Student: The target is bacterial holo-[acyl-carrier-protein] synthase: MRIIGLGIDLADIARVERVFAKYPRFAERCFTPHEREYAFRFAKPERRLAARFAGKEAVMKSMGTGWRRIRWQDVEITGGGKPTVRVYGTAKRRAEMLGVTGFEVTITHTDKDALVFAIALGEH

The starting binder is a nanobody: QLQLVESGGGLVQAGGSLRLSCTASGSHYGMGWFRQGPGKEREFVAYINSDSSSTYYADSVKGRFTISRDNAKNTLYLQMNSLKSEDTAVYYCAAAPSPDDELNVWGKGTRVTVSS

How does it sit on the target?

Tutor: All structures and binding effects here are predicted by computation, not measured in a laboratory. Numbering runs sequentially along each chain, without an antibody scheme.

The binder centers on the target stretch from F40 to P45. Binder F44, Y47 and Y56 lie against target F40, while the backbones of binder D101 and L103 hydrogen-bond to those of target A43 and R41. Binder D59, K62 and D100 form salt bridges with target R36, E28 and R47, respectively.

Student: What does L103->F do in the binder?

Tutor: L103 rests against target R41, F42 and A43. The modelled interface improves, and this mutant becomes the incumbent, the design to build on. Phenylalanine keeps those contacts and the backbone bond, and its broader ring probably covers the patch better. Binder G30 also gains a backbone bond to target A43, and binder E43 no longer sits near the like-charged target E37.

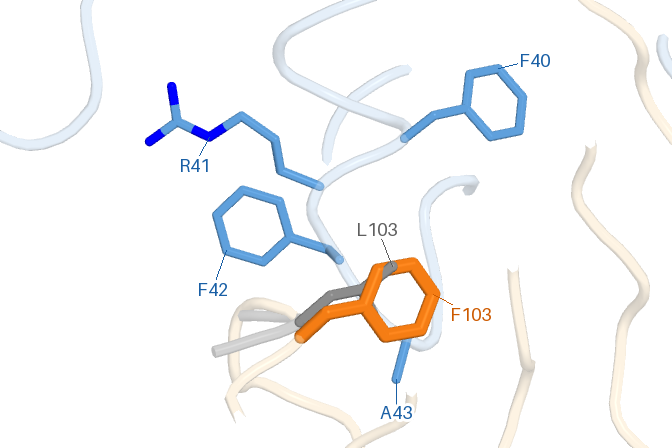
L103->F is shown with the old side chain in gray, the new one in orange, and target F40, R41, F42 and A43 in blue. Each close-up shows one of several predicted models, with close polar atoms joined by dashes; some don't hold up in repeat predictions, and the text doesn't count them.

Student: What about D101->Y?

Tutor: D101 has its backbone bond to target A43. The mutant underperforms in silico. Tyrosine preserves that bond, so the contacts leave the decline unexplained.

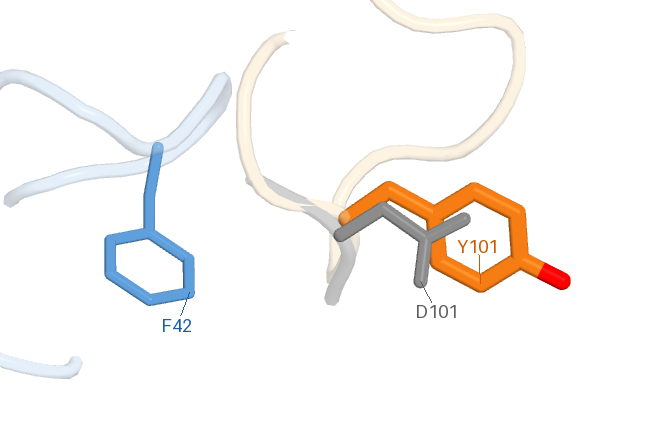
D101->Y is shown beside target F42.

Student: And E102->R?

Tutor: E102 lies against target R41 and F42 and forms a salt bridge with R41. The calculation disfavors the mutation. The binder can no longer be placed reliably, plausibly because an attraction to R41 becomes a repulsion.

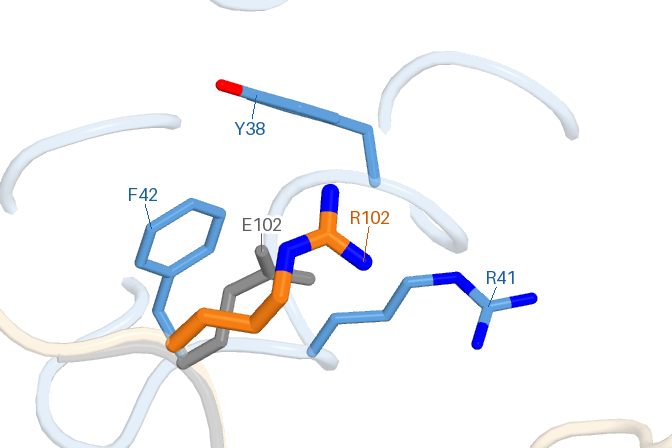
E102->R is shown with target Y38, R41 and F42.

Student: How does Y29->R fare?

Tutor: Y29 leans on target K44. The modelled interface deteriorates. Arginine finds no lasting partner, and binder G30 loses its bond to target A43. A positive side chain is probably a poor neighbor for that lysine.

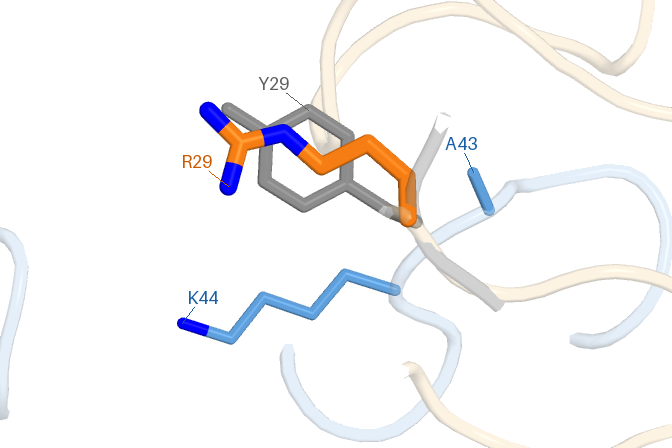
Y29->R appears near target A43 and K44.

Student: What happens with Y47->F?

Tutor: Y47 contacts target F40 and P45 and hydrogen-bonds to the backbone of A43. This mutant is disfavored by the calculation. Phenylalanine touches all three, but the hydrogen bond goes, as does the one from binder G30. Keeping the ring's bulk without its hydroxyl seems a poor trade.

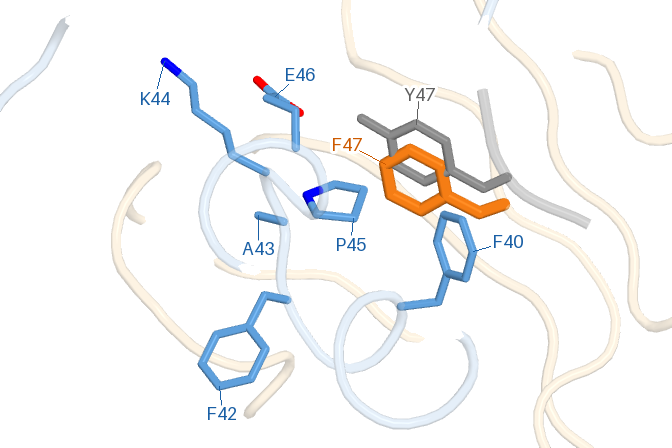
Y47->F is shown among target F40, A43 and P45.

Student: And S54->T?

Tutor: S54 only grazes target F20 and A21. The mutant outperforms in silico and is the new incumbent. Threonine hydrogen-bonds to target E17 and rests against A21, suggesting that a hydroxyl paired with a methyl suits this partly polar helix surface.

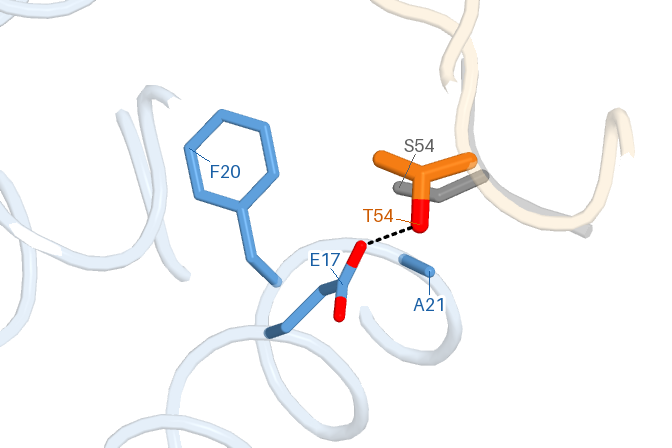
S54->T is shown facing target E17, F20 and A21.

Student: What does Y47->N do?

Tutor: Y47 still has its ring against target F40 and P45 and its bond to the A43 backbone. The calculation favors the mutation, which is carried forward. Asparagine keeps the bond and gives up the packing. Binder N49 and S52 gain hydrogen bonds to target E46 and E17, respectively, and binder D51 gains a salt bridge to target K44. Binder Y56 releases target R36, and binder P99 leaves K44. The smaller side chain probably lets the neighboring polar residues settle onto the target.

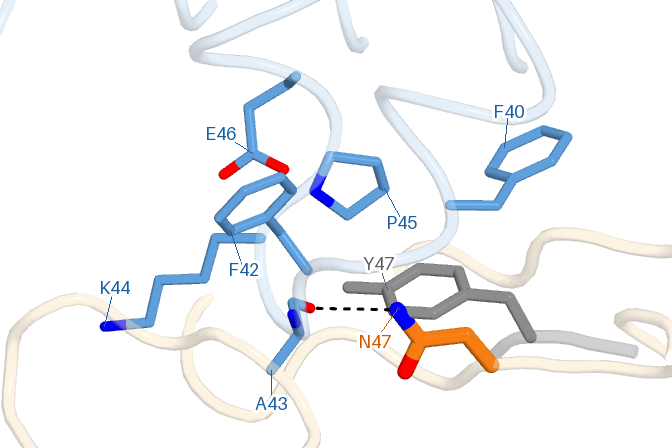
Y47->N appears with target F40, A43, K44, P45 and E46.

Student: What about G30->S?

Tutor: G30 now just brushes target A43. The modelled interface deteriorates sharply. Serine presses against A43, as do binder Y29 and A96, while binder Y56 loses target F20. Even a small side chain here may tilt the binder, so added contacts need not mean a better fit.

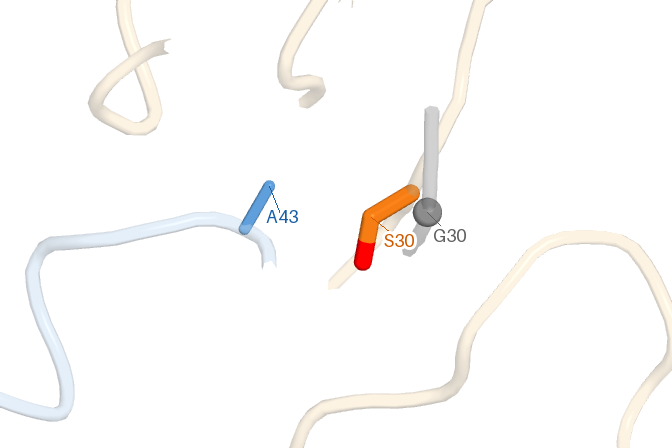
G30->S is shown next to target A43.

Student: How does D101->Y fare in this incumbent?

Tutor: D101 now touches target F42 and forms a salt bridge with R48, besides its backbone bond to A43. The calculation finds little difference. Tyrosine keeps the backbone bond and lies against target K44 and R47, perhaps offsetting the lost bridge. The same mutation was disfavored earlier, so its effect depends on the surrounding design. D101 stays.

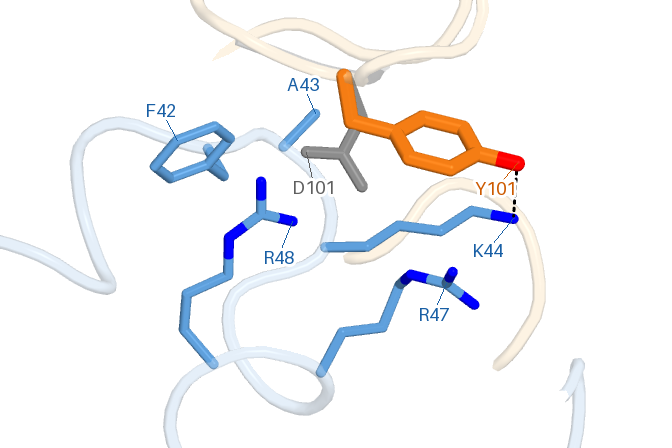
D101->Y is shown with target F42, A43, K44, R47 and R48.

Student: And S53->T?

Tutor: S53 has no consistent contact with the target. The mutant performs about equally in silico and is not kept. Threonine finds no partner either, which likely explains the tolerance, although binder Y56 loses a hydrogen bond to target E17.

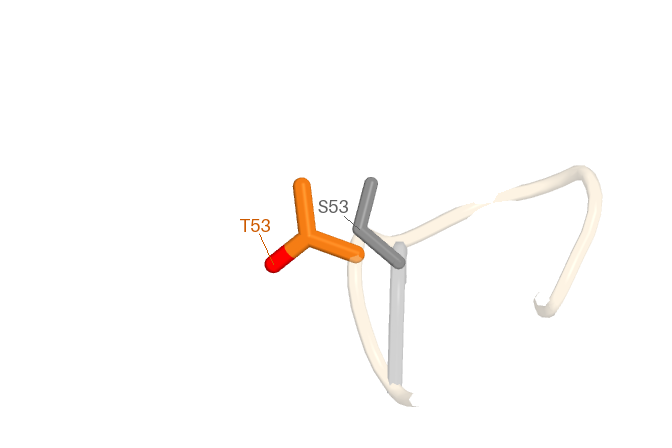
S53->T is shown with no target residue near enough to draw.

Student: What happens with S52->K?

Tutor: S52 hydrogen-bonds to target E17. The mutant underperforms in silico. Despite its opposite charge, lysine forms no lasting contact with E17. The binder shifts, bringing its P99 against target K44, while its N49, D51 and Y56 lose their links to target E46, K44 and E17. Lysine is probably too long for this compact network.

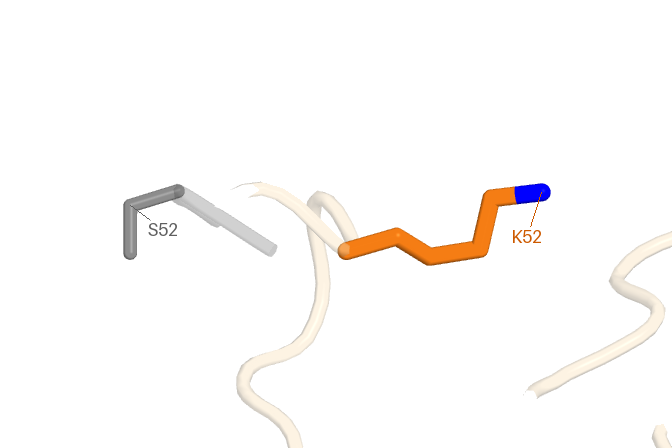
S52->K is shown with the old binder overlaid on the new pose and no target residue close enough to draw.

Student: What about N49->G?

Tutor: N49 hydrogen-bonds to both target E17 and E46. The calculation disfavors the change. Glycine scarcely reaches either glutamate, and losing the amide that links them is the likely cost.

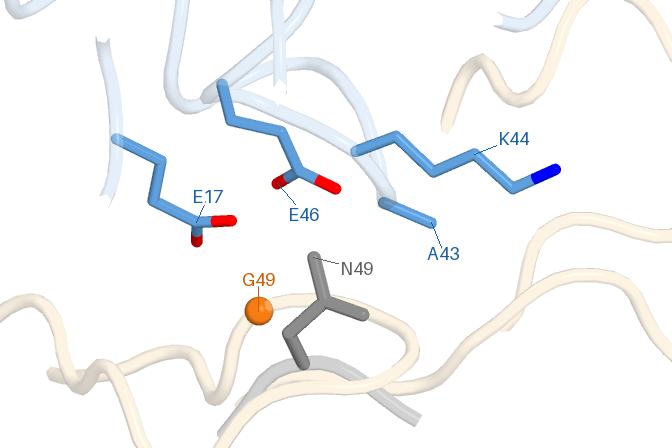
N49->G appears with target E17, A43, K44 and E46.

Student: And N47->L?

Tutor: N47 bonds to the backbone of target A43. The modelled interface holds about level, and N47 stays. Leucine trades the bond for contact with target P45, while binder Y29 and P99 pick up target A43 and K44. This suggests that asparagine's advantage over tyrosine comes largely from shedding the aromatic ring.

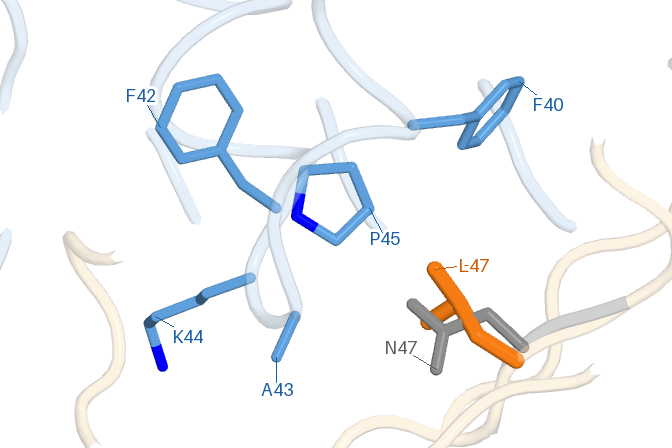
N47->L is shown among target F40, A43 and P45.

Student: What does D51->T do?

Tutor: D51 forms a salt bridge with target K44. The calculation has no clear preference, so the incumbent stands. Threonine only skims K44, implying that the bridge adds little, as is common when water competes for charged groups.

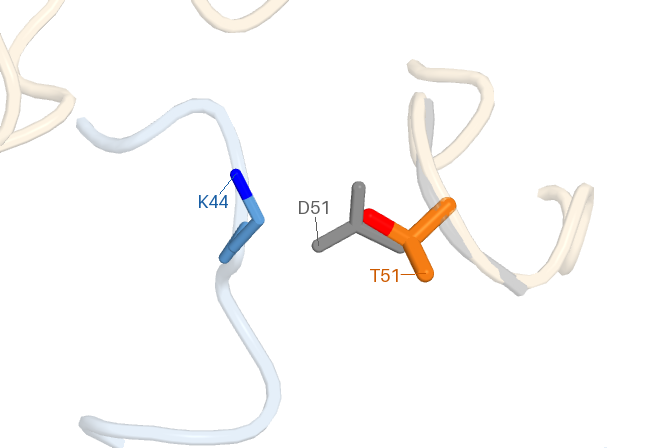
D51->T is shown beside target K44.

Student: And D51->E?

Tutor: The starting point is again aspartate paired with target K44. The mutant roughly ties in silico and is set aside. Glutamate keeps the bridge, the flexible lysine presumably accommodating its extra length.

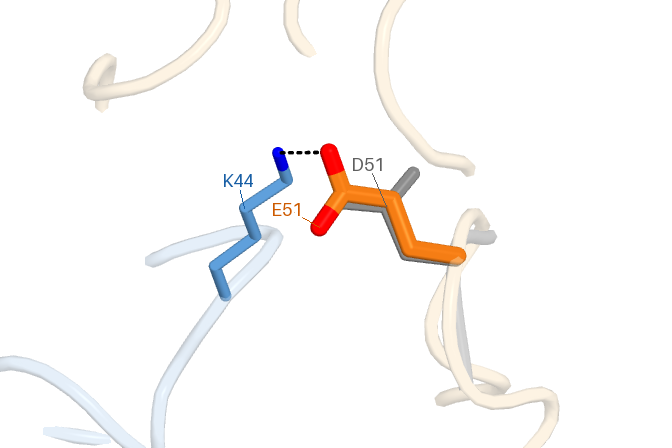
D51->E is shown beside target K44.

Student: How does F103->Y fare?

Tutor: F103 covers target R41, F42 and A43, with a backbone bond to R41. The modelled interface deteriorates. Tyrosine retains all of this, so its own contacts offer no explanation. Elsewhere, binder P99 gains target K44 and binder Y56 loses its bond to target E17. The added hydroxyl may be costly to remove from water.

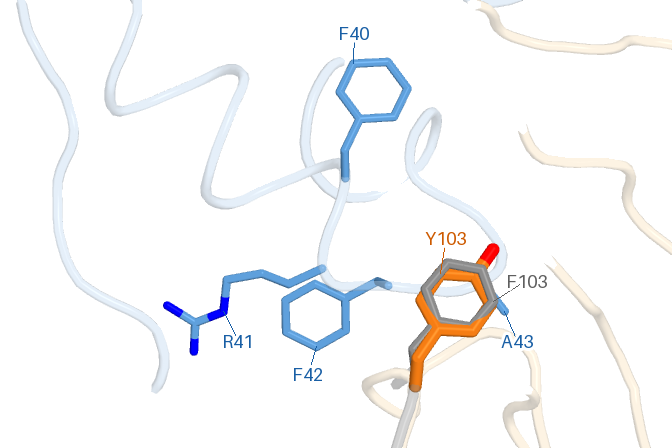
F103->Y appears with target F40, R41, F42 and A43.

Student: What about D101->I?

Tutor: D101 touches target F42, bonds to the A43 backbone and pairs with R48. The calculation rates the mutant about the same, and it is not adopted. Isoleucine keeps only a faint touch on F42, while binder N47 gains a bond to that residue's backbone. Aspartate's contacts appear replaceable in this setting.

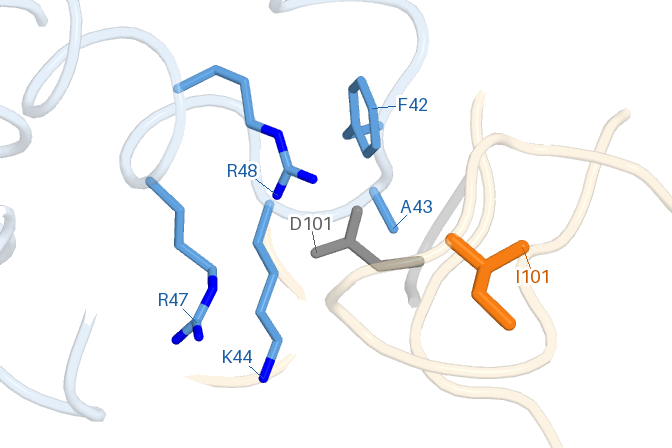
D101->I is shown with target F42, A43, K44, R47 and R48.

Student: And F103->H?

Tutor: F103 sits over target R41, F42 and A43, as before. The mutant underperforms severely in silico. No dependable binding arrangement emerges, so there are no new contacts to interpret. Histidine is smaller and more polar, and its showing fits the idea that this patch prefers a large hydrophobic partner.

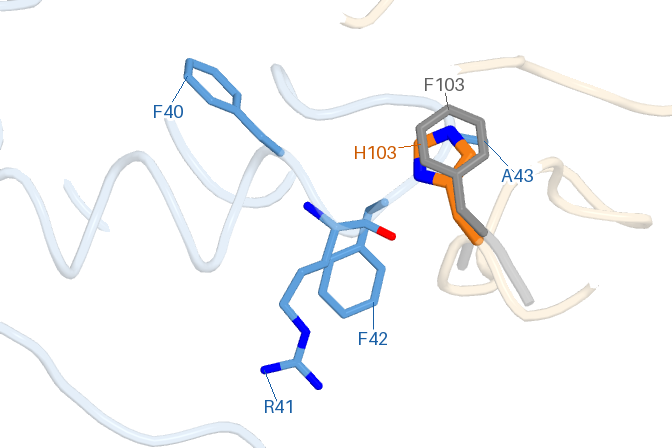
F103->H is shown with target F40, R41, F42 and A43.

Student: What happens with T54->I?

Tutor: T54 rests against target E17 in the incumbent. The mutation is disfavored by the calculation. Isoleucine touches both E17 and A21, but binder N49 loses its bonds to target E17 and E46, and binder D51 its bridge to target K44. A bulkier group with no hydroxyl probably disturbs the polar network.

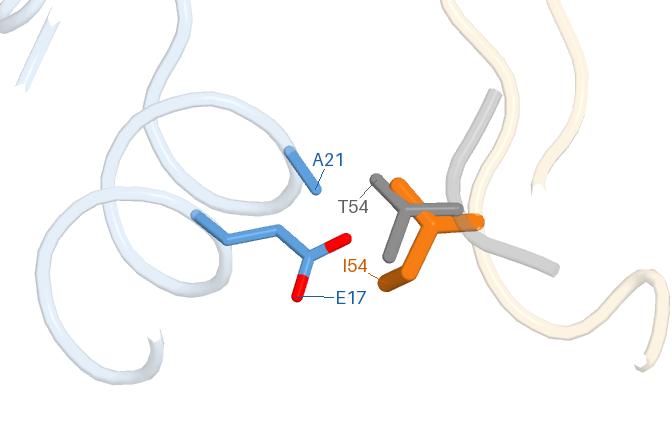
T54->I is shown facing target E17 and A21.

Student: Which design comes out best overall?

Tutor: The one carrying L103->F, S54->T and Y47->N. It far outperforms the start in silico, though its interface is predicted with only moderate confidence.

Its sequence is: QLQLVESGGGLVQAGGSLRLSCTASGSHYGMGWFRQGPGKEREFVANINSDSSTTYYADSVKGRFTISRDNAKNTLYLQMNSLKSEDTAVYYCAAAPSPDDEFNVWGKGTRVTVSS

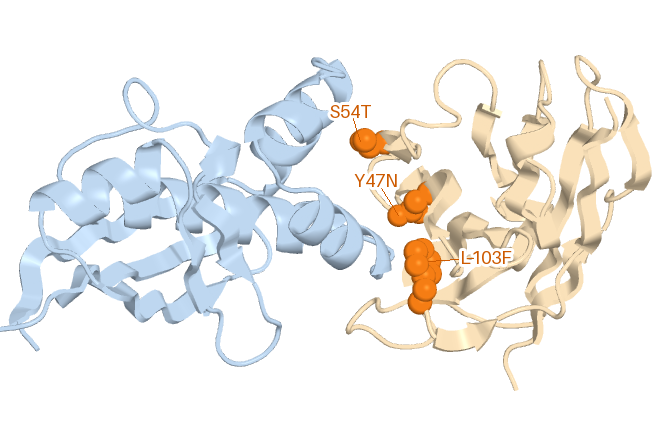
The whole final complex is shown with the target in pale blue, the binder in pale orange and the side chains that differ from the start as orange spheres.

Student: So what does this target want from a binder?

Tutor: The predictions favor engaging two neighboring patches. At target R41, F42 and A43, they favor a hydrophobic ring at binder position 103, where phenylalanine beats leucine, tyrosine and especially histidine, together with the acidic E102 paired with target R41. Binder F44 and Y56 supply aromatic packing on target F40, although no mutation tests them.

Around target E17 and E46, they favor short polar side chains, namely binder N49, S52 and T54. A medium-sized, nonaromatic residue at binder 47, either asparagine or leucine, appears to let that network form. Binder positions 51 and 53 tolerate the changes tried, as does 101 in the final setting.

The predictions argue against adding a side chain at binder G30, placing long positive residues at 29, 52 or 102, removing the amide at 49, putting a larger hydrophobic group at 54, or making the ring at 103 more polar.